Heavy and light chain substitutions in an antibody Fv against a bacterial HPPK

The target is 2-amino-4-hydroxy-6-hydroxymethyldihydropteridine diphosphokinase (HPPK) from the Terrabacteria group, an enzyme of folate biosynthesis. The binder is an antibody Fv, with one heavy and one light variable domain. Every structure and every effect on binding described here comes from a prediction model, not from a laboratory test.

Target sequence: MTVAYLGLGSNLGRRDRNLSAARRRLRQRGARILRQSRVIETEPWGVLDQPRFLNQVVEVEWPGSPRTLLAAAKSVEREGGRKPTRRWGPRVIDVDILLFGNERISEPDLVIPHPRLAERQFVLDGLEELGAGDAIAPGPR

The site combines a helical stretch rich in arginine (R15, R17, R23, R24, R27, with D16 among them), strand residues I33 to Q36 and I40 to E41, and the S37 to V39 loop between those strands. R14 sits just before the helix. Binder residues are numbered sequentially along each chain, so the numbers won't match Kabat or IMGT.

Starting design, heavy chain then light chain: VH: QVQLVQSGAEVKKPGSSVKVSCKASGYTSTYYVINWVRQAPGQGLEWMGEIDMEDGETYYNEKFKAKATITADKSTSTAYMELSSLRSEDTAVYYCARAEEFGFSRLDYWGQGTTVTVSS VL: DIQMTQSPSSLSASVGDRVTITCRASQDIANDLNWYQQKPGKAPKLLIYYANTLESGVPSRFSGSGSGTDFTFTISSLQPEDIATYFCQQSDDDPFTFGGGTKVEIK

Folding the sequences together gives this model.
């Protein structure tokens, strides 16, 4: 079991229920939800004419590898009805891997820590709230 | 300070209707959802439904879907709940409540409650 | 609907006593559980969310624990102002549902 941090987002439909459904669907796939940050409302990234997001960070235990967690996240997005109509367009649910233990991965479809980890305020605030704020700062060297 | 102020107590005959209001003030957030919760005399709490004050979308507990109609007036920051075809078992205190600023899963601000009494 | 079974339905204790209330969900709700206090004639007040996190301004004598299906609410040292009915509420799935309540009284 490895502790991981996920970013959740929704800007379509019943946004708060989409977040709770994502947490439930992650549990159905083997995640154990340890803690949740507060939910916050954020402005959309990219296309300005889309609805605002509700976002939160969740801390989970995951029994598998980062690759299997990515597969679970994509499965939850698909079950939630994600519509890939444009880059950064409206989403029923978005599930991002922010951190996975202390691992560093740089593959075309999987980058951990998340490449935009420090660029999103809900991520910074959520990780700090959950005691993972040290993962944002560069290490001494 | 966040406040939810509800309309006053109502005494109604069976078969009539009642409309309870809930005016929100003191918010710093532009987004909020108002929930309705009932409490029959000596009983626990039952969630009835909610309304998104921004777009007017409603969601109901199926148990109350035929009894209650939830609406809102965004310009006055006021939510309403109309109860139709009142029966004696509809006698209860009706609360409006909202979640903590951006959360919707916990109810951190509550109105004072509106007592609706249905008697012949 | 997720059923929330709360026990005991009432209890009587002395000032300074440790008070424990339990809540059981009919299915796994992770940590999506809240605790409310309702004083006589007043609206409910949120005390604890996410099973164990104190709402701002809530005294540290209140605590919560548990996950999954079994949850516990504790008052470490009962005070006179804690006379109230306490409710759990799940927020995992619709409709949100409450426990039946526990009425706490002072001997």
């Amino acid at each position: 079991m490895t502790v991981a941090y996920l970013g959740l987002g929704s800007n379509l439909g019943r946004r708060d229920r989409n977040l709770s459904a994502a947490r439930r669907r992650l549990r159905q796939r083997g995640a154990r939800i340890l803690r949740q940050s507060r939910v916050i409302e954020t402005e959309p990234w990219g296309v300005l004419d889309q609805p605002r997001f509700l976002n939160q960070v969740v801390e989970v235990e995951w029994p598998g590898s980062p690759r299997t967690l990515l597969a679970a996240a994509k499965s939850v997005e698909r079950e939630g009805g994600r519509k890939p109509t444009r880059r950064w367009g409206p989403r029923v649910i978005d599930v991002d891997i922010l951190l996975f233990g202390n691992e560093r991965i740089s593959e075309p479809d999987l980058v951990i820590p998340h490449p935009r980890l420090a660029e999103r305020q809900f991520v910074l605030d959520g990780l700090e709230e959950l005691g993972a704020g040290d993962a944002i700062a560069p290490g001494p060297r | 300070q966040v406040q939810l102020v509800q309309s006053g107590a109502e005494v109604k005959k069976p078969g009539s209707s009642v409309k309870v209001s809930c005016k929100a003030s003191g918010y710093t957030s532009t987004y909020y959802v108002i929930n309705w919760v009932r409490q029959a005399p000596g009983q626990g709490l039952e969630w009835m439904g909610e309304i998104d004050m921004e777009d007017g979308e409603t969601y109901y507990n199926e148990k109350f879907k035929a009894k209650a109609t939830i609406t809102a007036d965004k310009s006055t920051s006021t939510a309403y709940m109309e109860l139709s075809s009142l029966r004696s078992e509809d006698t209860a205190v009706y609360y409006c409540a909202r979640a903590e600023e951006f959360g919707f899963s916990r109810l951190d601000y509550w109105g004072q409650g509106t007592t609706v009494t249905v008697s012949s | 609907d997720i059923q929330m079974t709360q026990s005991p339905s009432s209890l009587s204790a002395s000032v300074g006593d440790r008070v424990t209330i339990t809540c059981r969900a009919s299915q796994d709700i992770a940590n999506d559980l809240n605790w409310y206090q309702q004083k006589p004639g007043k609206a409910p007040k949120l005390l604890i969310y996410y099973a164990n996190t104190l709402e701002s301004g809530v005294p540290s004598r209140f605590s919560g624990s548990g996950s999954g299906t079994d949850f516990t609410f504790t008052i470490s040292s009962l005070q006179p102002e804690d006379i109230a009915t306490y409710f759990c509420q799940q927020s995992d799935d619709d409709p949100f549902t409450f426990g039946g309540g526990t009425k706490v009284e002072i001997k």

Each design below carries one substitution and is compared with the best design so far, which at first is the starting design.

1. The first design made the substitution D28G in CDR-L1 of the light chain. D28 formed a salt bridge with target R27. The change is predicted to be severely damaging, so the starting design stayed the best so far. With G28 the model no longer settled on a believable binding arrangement. Glycine has no side chain to offer the arginine, and the missing negative charge is the likely reason.

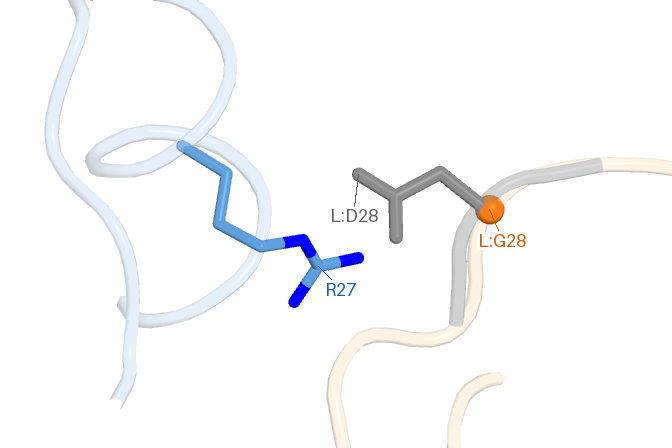
Light D28G near target R27, with the variant laid onto the earlier design's pose; the old side chain is gray, the new one orange and the target blue. Dashes in these pictures mark polar contacts in a single prediction; some don't hold up in repeat predictions, and the text doesn't count them.

2. Next came Y59S in CDR-H2 of the heavy chain, again on the starting design. Y59 packed against target R14. This substitution ranks far lower, and the starting design was kept. The model gave no dependable pose for S59, so there are no new contacts to read. Serine is small and lacks an aromatic ring, so it probably could not replace the tyrosine's packing surface.

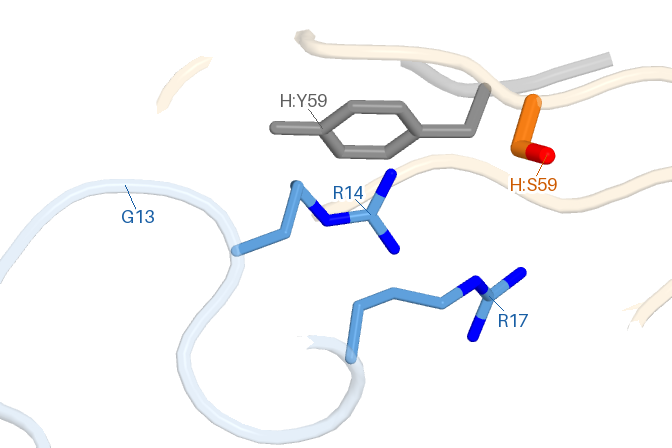
Heavy Y59S, shown with target residues G13, R14 and R17.

3. The light chain substitution D94T, in CDR-L3, was also made on the starting design. D94 formed salt bridges with target R14 and R17 and packed on R17. The variant comes out far behind in the prediction and was not carried forward. Again the binding arrangement could not be placed with confidence. Threonine is polar but uncharged, which probably suits a pair of arginines much less well than aspartate does.

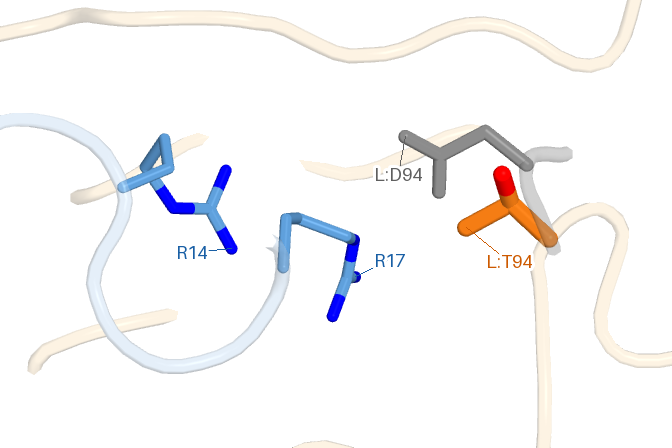
Light D94T, shown with target residues R14 and R17.

4. A99L, in CDR-H3 of the heavy chain, replaced an alanine that had no lasting contact with the target. It is computed to be clearly favorable, and it became the best design so far. L99 itself made only slight contact with D16 and R17, but the whole pose shifted. Heavy E101 now packed on D16, despite the like charges, and the backbone of heavy G103 hydrogen-bonded to the backbone of V39. In exchange, heavy Y31 lost its packing on E41, and light N31 lost its hydrogen bond to Q36. These mixed changes don't clearly explain the gain; the larger nonpolar side chain may have helped indirectly.

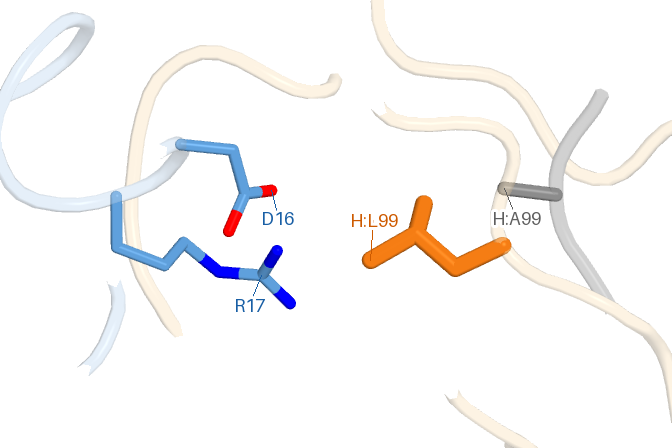
Heavy A99L near target D16 and R17, with the old binder laid onto the new pose.

5. Working now from the A99L design, F96Y was made in CDR-L3 of the light chain. F96 packed on target R17. The substitution is predicted to be harmless, ranking level with the best so far, which was kept. Y96 still packed on R17 and added a hydrogen bond to it. Keeping the aromatic ring probably preserved what mattered, while the extra polar contact brought no predicted gain.

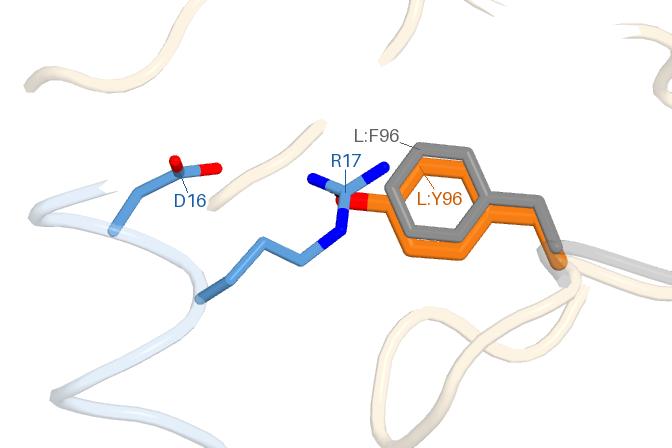
Light F96Y, shown with target residues D16 and R17.

6. E50T, in CDR-H2 of the heavy chain, removed a glutamate that formed salt bridges with target R14 and R17. It is predicted to be tolerated, with no real change in rank, and the best design so far stayed in place. T50 only grazed R14, while the backbone of light S91 picked up a hydrogen bond to R17. Light D94 pairs with the same two arginines, which may be why the loss of this charge cost so little.

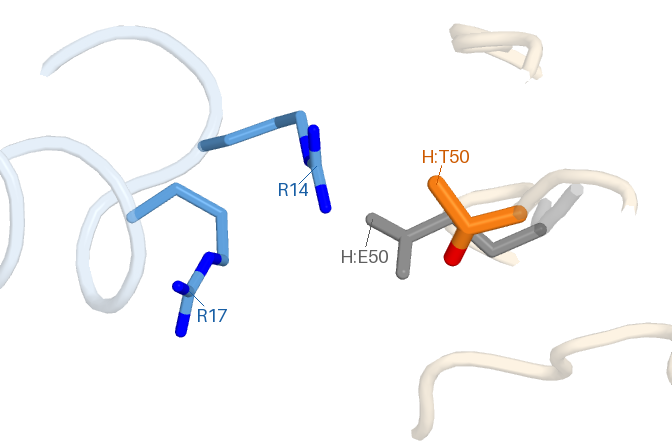
Heavy E50T, shown with target residues R14 and R17.

7. E101D, in CDR-H3 of the heavy chain, shortened a side chain that packed on target D16 with its like charge close by. The result is computed to be strongly unfavorable, and the substitution was dropped. The model found no trustworthy pose for D101. Charge was unchanged, so the shorter side chain is the likelier cause, though the contacts do not show how it acts.

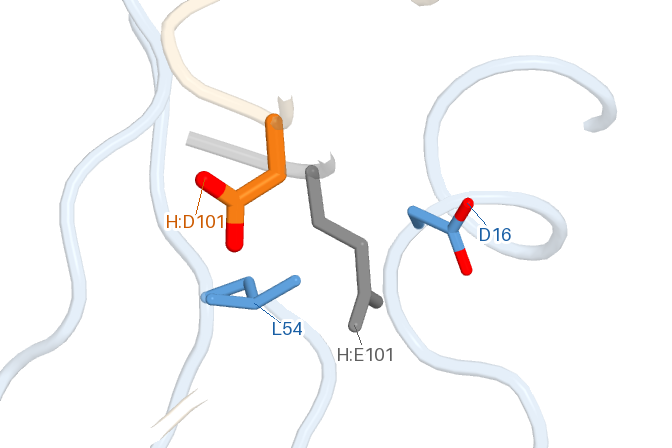
Heavy E101D, shown with target residues D16 and L54.

8. G103L, also in CDR-H3 of the heavy chain, changed the glycine whose backbone hydrogen-bonded to the backbone of target V39. This design ranks far lower, leaving the best so far unchanged. L103 had no stable contact with the target, the link to V39 was gone, and the binder took up a different pose. A bulky side chain probably doesn't fit where glycine had none.

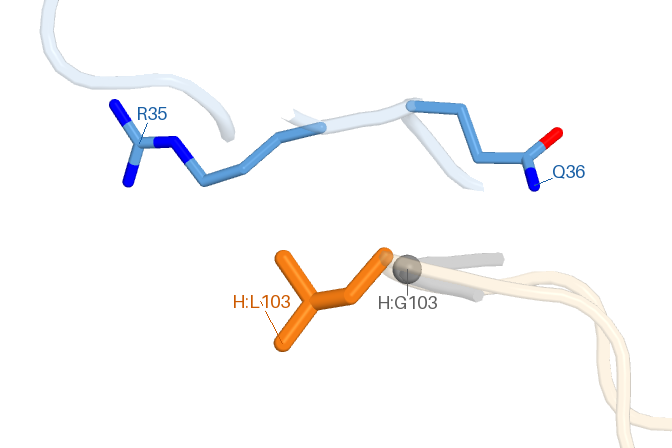
Heavy G103L near target R35 and Q36, with the old binder laid onto the new pose.

9. D32L, in CDR-L1 of the light chain, replaced an aspartate that formed a salt bridge with target R23 and a hydrogen bond to Q36. It is predicted to be very harmful and was not kept. No reliable arrangement emerged with L32. Leucine can neither pair with an arginine's charge nor hydrogen-bond through its side chain, which likely explains the drop.

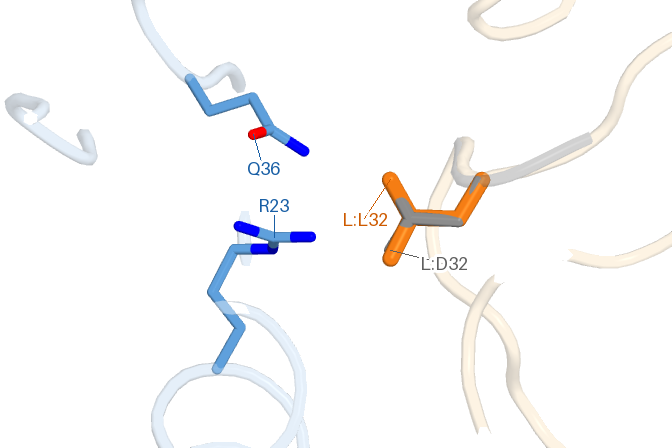
Light D32L near target R23 and Q36, with the variant laid onto the earlier design's pose.

10. F104L, in CDR-H3 of the heavy chain, altered a phenylalanine that, in the shifted pose, packed on target Q36, S37 and R38. The design falls far behind in the prediction, so the best so far stood. L104 packed on Q36 alone. Contacts elsewhere went too: the backbone bond from heavy G103 to V39, and the hydrogen bonds from light D32 and light Y50 to Q36. Leucine is smaller and not aromatic, so it probably covers this surface less well.

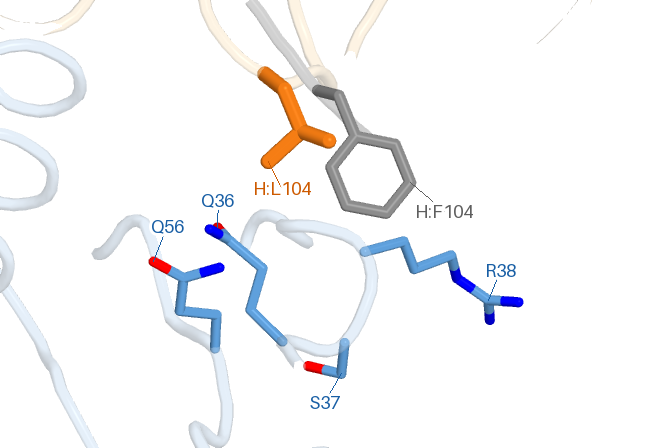
Heavy F104L, shown with target residues Q36, S37, R38 and Q56.

11. F102L made the same kind of swap two positions earlier in CDR-H3 of the heavy chain. F102 packed on target E41 and L54. This one comes out clearly ahead in the prediction, and it replaced the A99L design as the best so far, carrying both substitutions. L102 packed on I40 instead. A flexible, nonpolar leucine may simply suit isoleucine better than the phenylalanine suited its mixed surroundings.

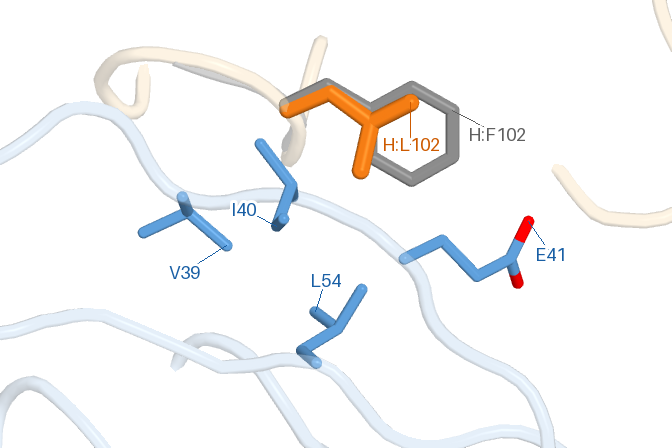
Heavy F102L, shown with target residues V39, I40, E41 and L54.

12. On the A99L and F102L design, Y31R was made in CDR-H1 of the heavy chain. Y31 hydrogen-bonded to target R15. The substitution is predicted to be neutral, and the best design so far was retained. R31 hydrogen-bonded to the backbone of G13 and packed on R15, but it also put two positive charges close together. The new contacts and that repulsion may roughly cancel.

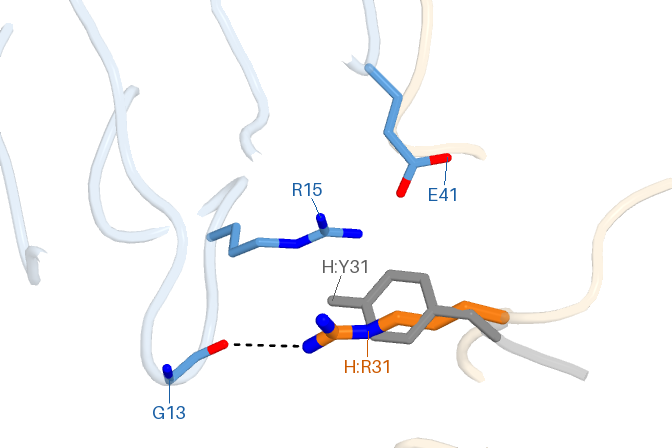
Heavy Y31R, shown with target residues G13, R15 and E41.

13. I29V, in CDR-L1 of the light chain, trimmed a side chain that made only marginal contact with target R27. It ranks about equal to the best so far, which did not change. V29 touched R27 just as lightly. The two residues are both nonpolar and close in size, so little difference would be expected.

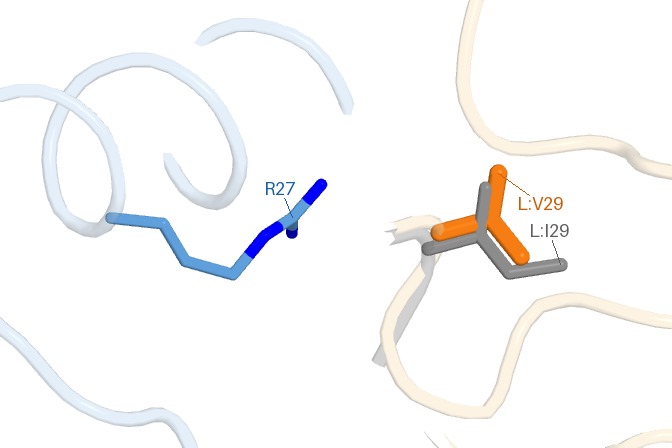
Light I29V, shown with target residue R27.

14. F96A returned to CDR-L3 of the light chain, where F96 packed on target R17. It is computed to be unfavorable, by a plain margin, and was set aside. A96 had no lasting contact with the target, although heavy E101 gained packing on L54. Loss of the aromatic surface over R17 is the likely reason, which fits with F96Y having kept both the ring and the rank.

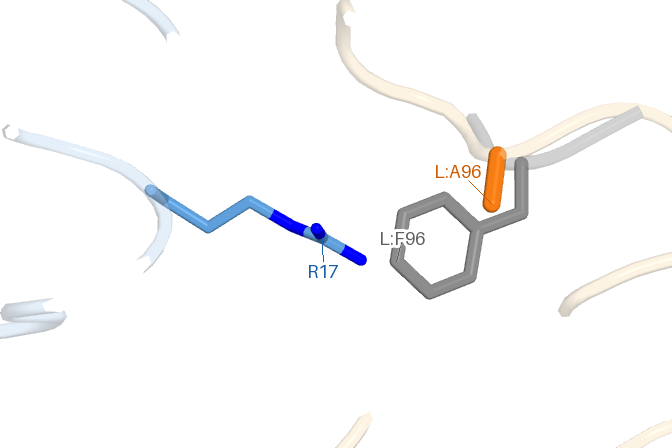
Light F96A, shown with target residue R17.

15. G103N revisited CDR-H3 of the heavy chain, where the backbone of G103 hydrogen-bonded to the backbone of target V39. The substitution is predicted to be highly damaging, and the best design so far was kept. N103 held on to that backbone bond and even packed on R38, so the listed contacts don't account for the drop. As with G103L, a side chain at this position may be poorly accommodated.

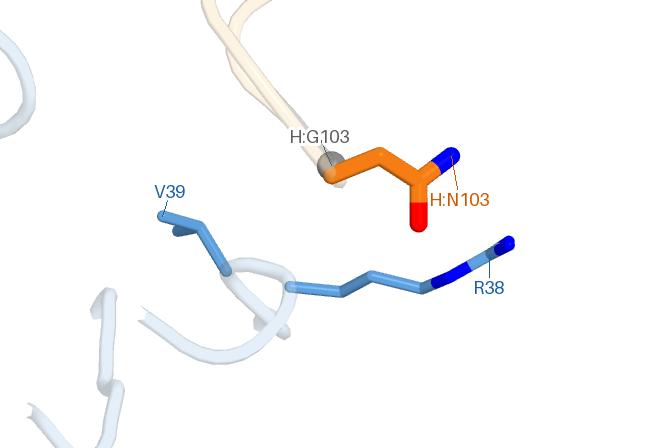
Heavy G103N, shown with target residues R38 and V39.

The overall best is therefore the starting design plus heavy A99L and heavy F102L. Together they are predicted to bind far better than the starting design, in a confidently modelled pose.

Final design, heavy chain then light chain: VH: QVQLVQSGAEVKKPGSSVKVSCKASGYTSTYYVINWVRQAPGQGLEWMGEIDMEDGETYYNEKFKAKATITADKSTSTAYMELSSLRSEDTAVYYCARLEELGFSRLDYWGQGTTVTVSS VL: DIQMTQSPSSLSASVGDRVTITCRASQDIANDLNWYQQKPGKAPKLLIYYANTLESGVPSRFSGSGSGTDFTFTISSLQPEDIATYFCQQSDDDPFTFGGGTKVEIK

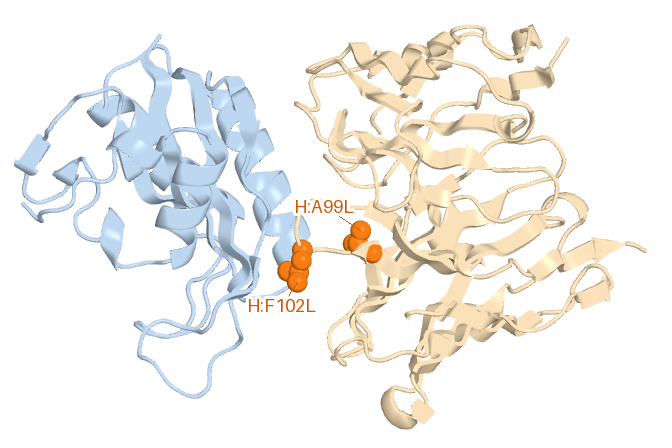
The whole final complex, with the target pale blue, the binder pale orange, and the side chains that differ from the start as orange spheres.

What does this target want from a binder? Above all, the predictions favor negative charge facing its arginines, particularly from the light chain. D28 against R27, D32 against R23 and D94 against R14 and R17 each looked hard to replace with an uncharged residue. Not every charge counts equally, since heavy E50 could become threonine at no predicted cost.

Aromatic side chains are favored at heavy Y59 over R14, at heavy F104 over Q36 to R38, and at light 96 over R17, where phenylalanine and tyrosine ranked alike. Heavy 102 is different: beside I40, leucine was preferred to phenylalanine. Leucine at heavy 99 also helped, for reasons the contacts leave unclear.

Heavy G103 is best left as glycine, since both a nonpolar and a polar replacement ranked far lower, and heavy E101 should keep its full length. Heavy 31 and light 29 tolerated the one change tried at each, so they look like freer positions. The things to avoid are uncharged residues at those three light chain aspartates, small side chains where an aromatic ring covers an arginine, and any side chain at heavy 103.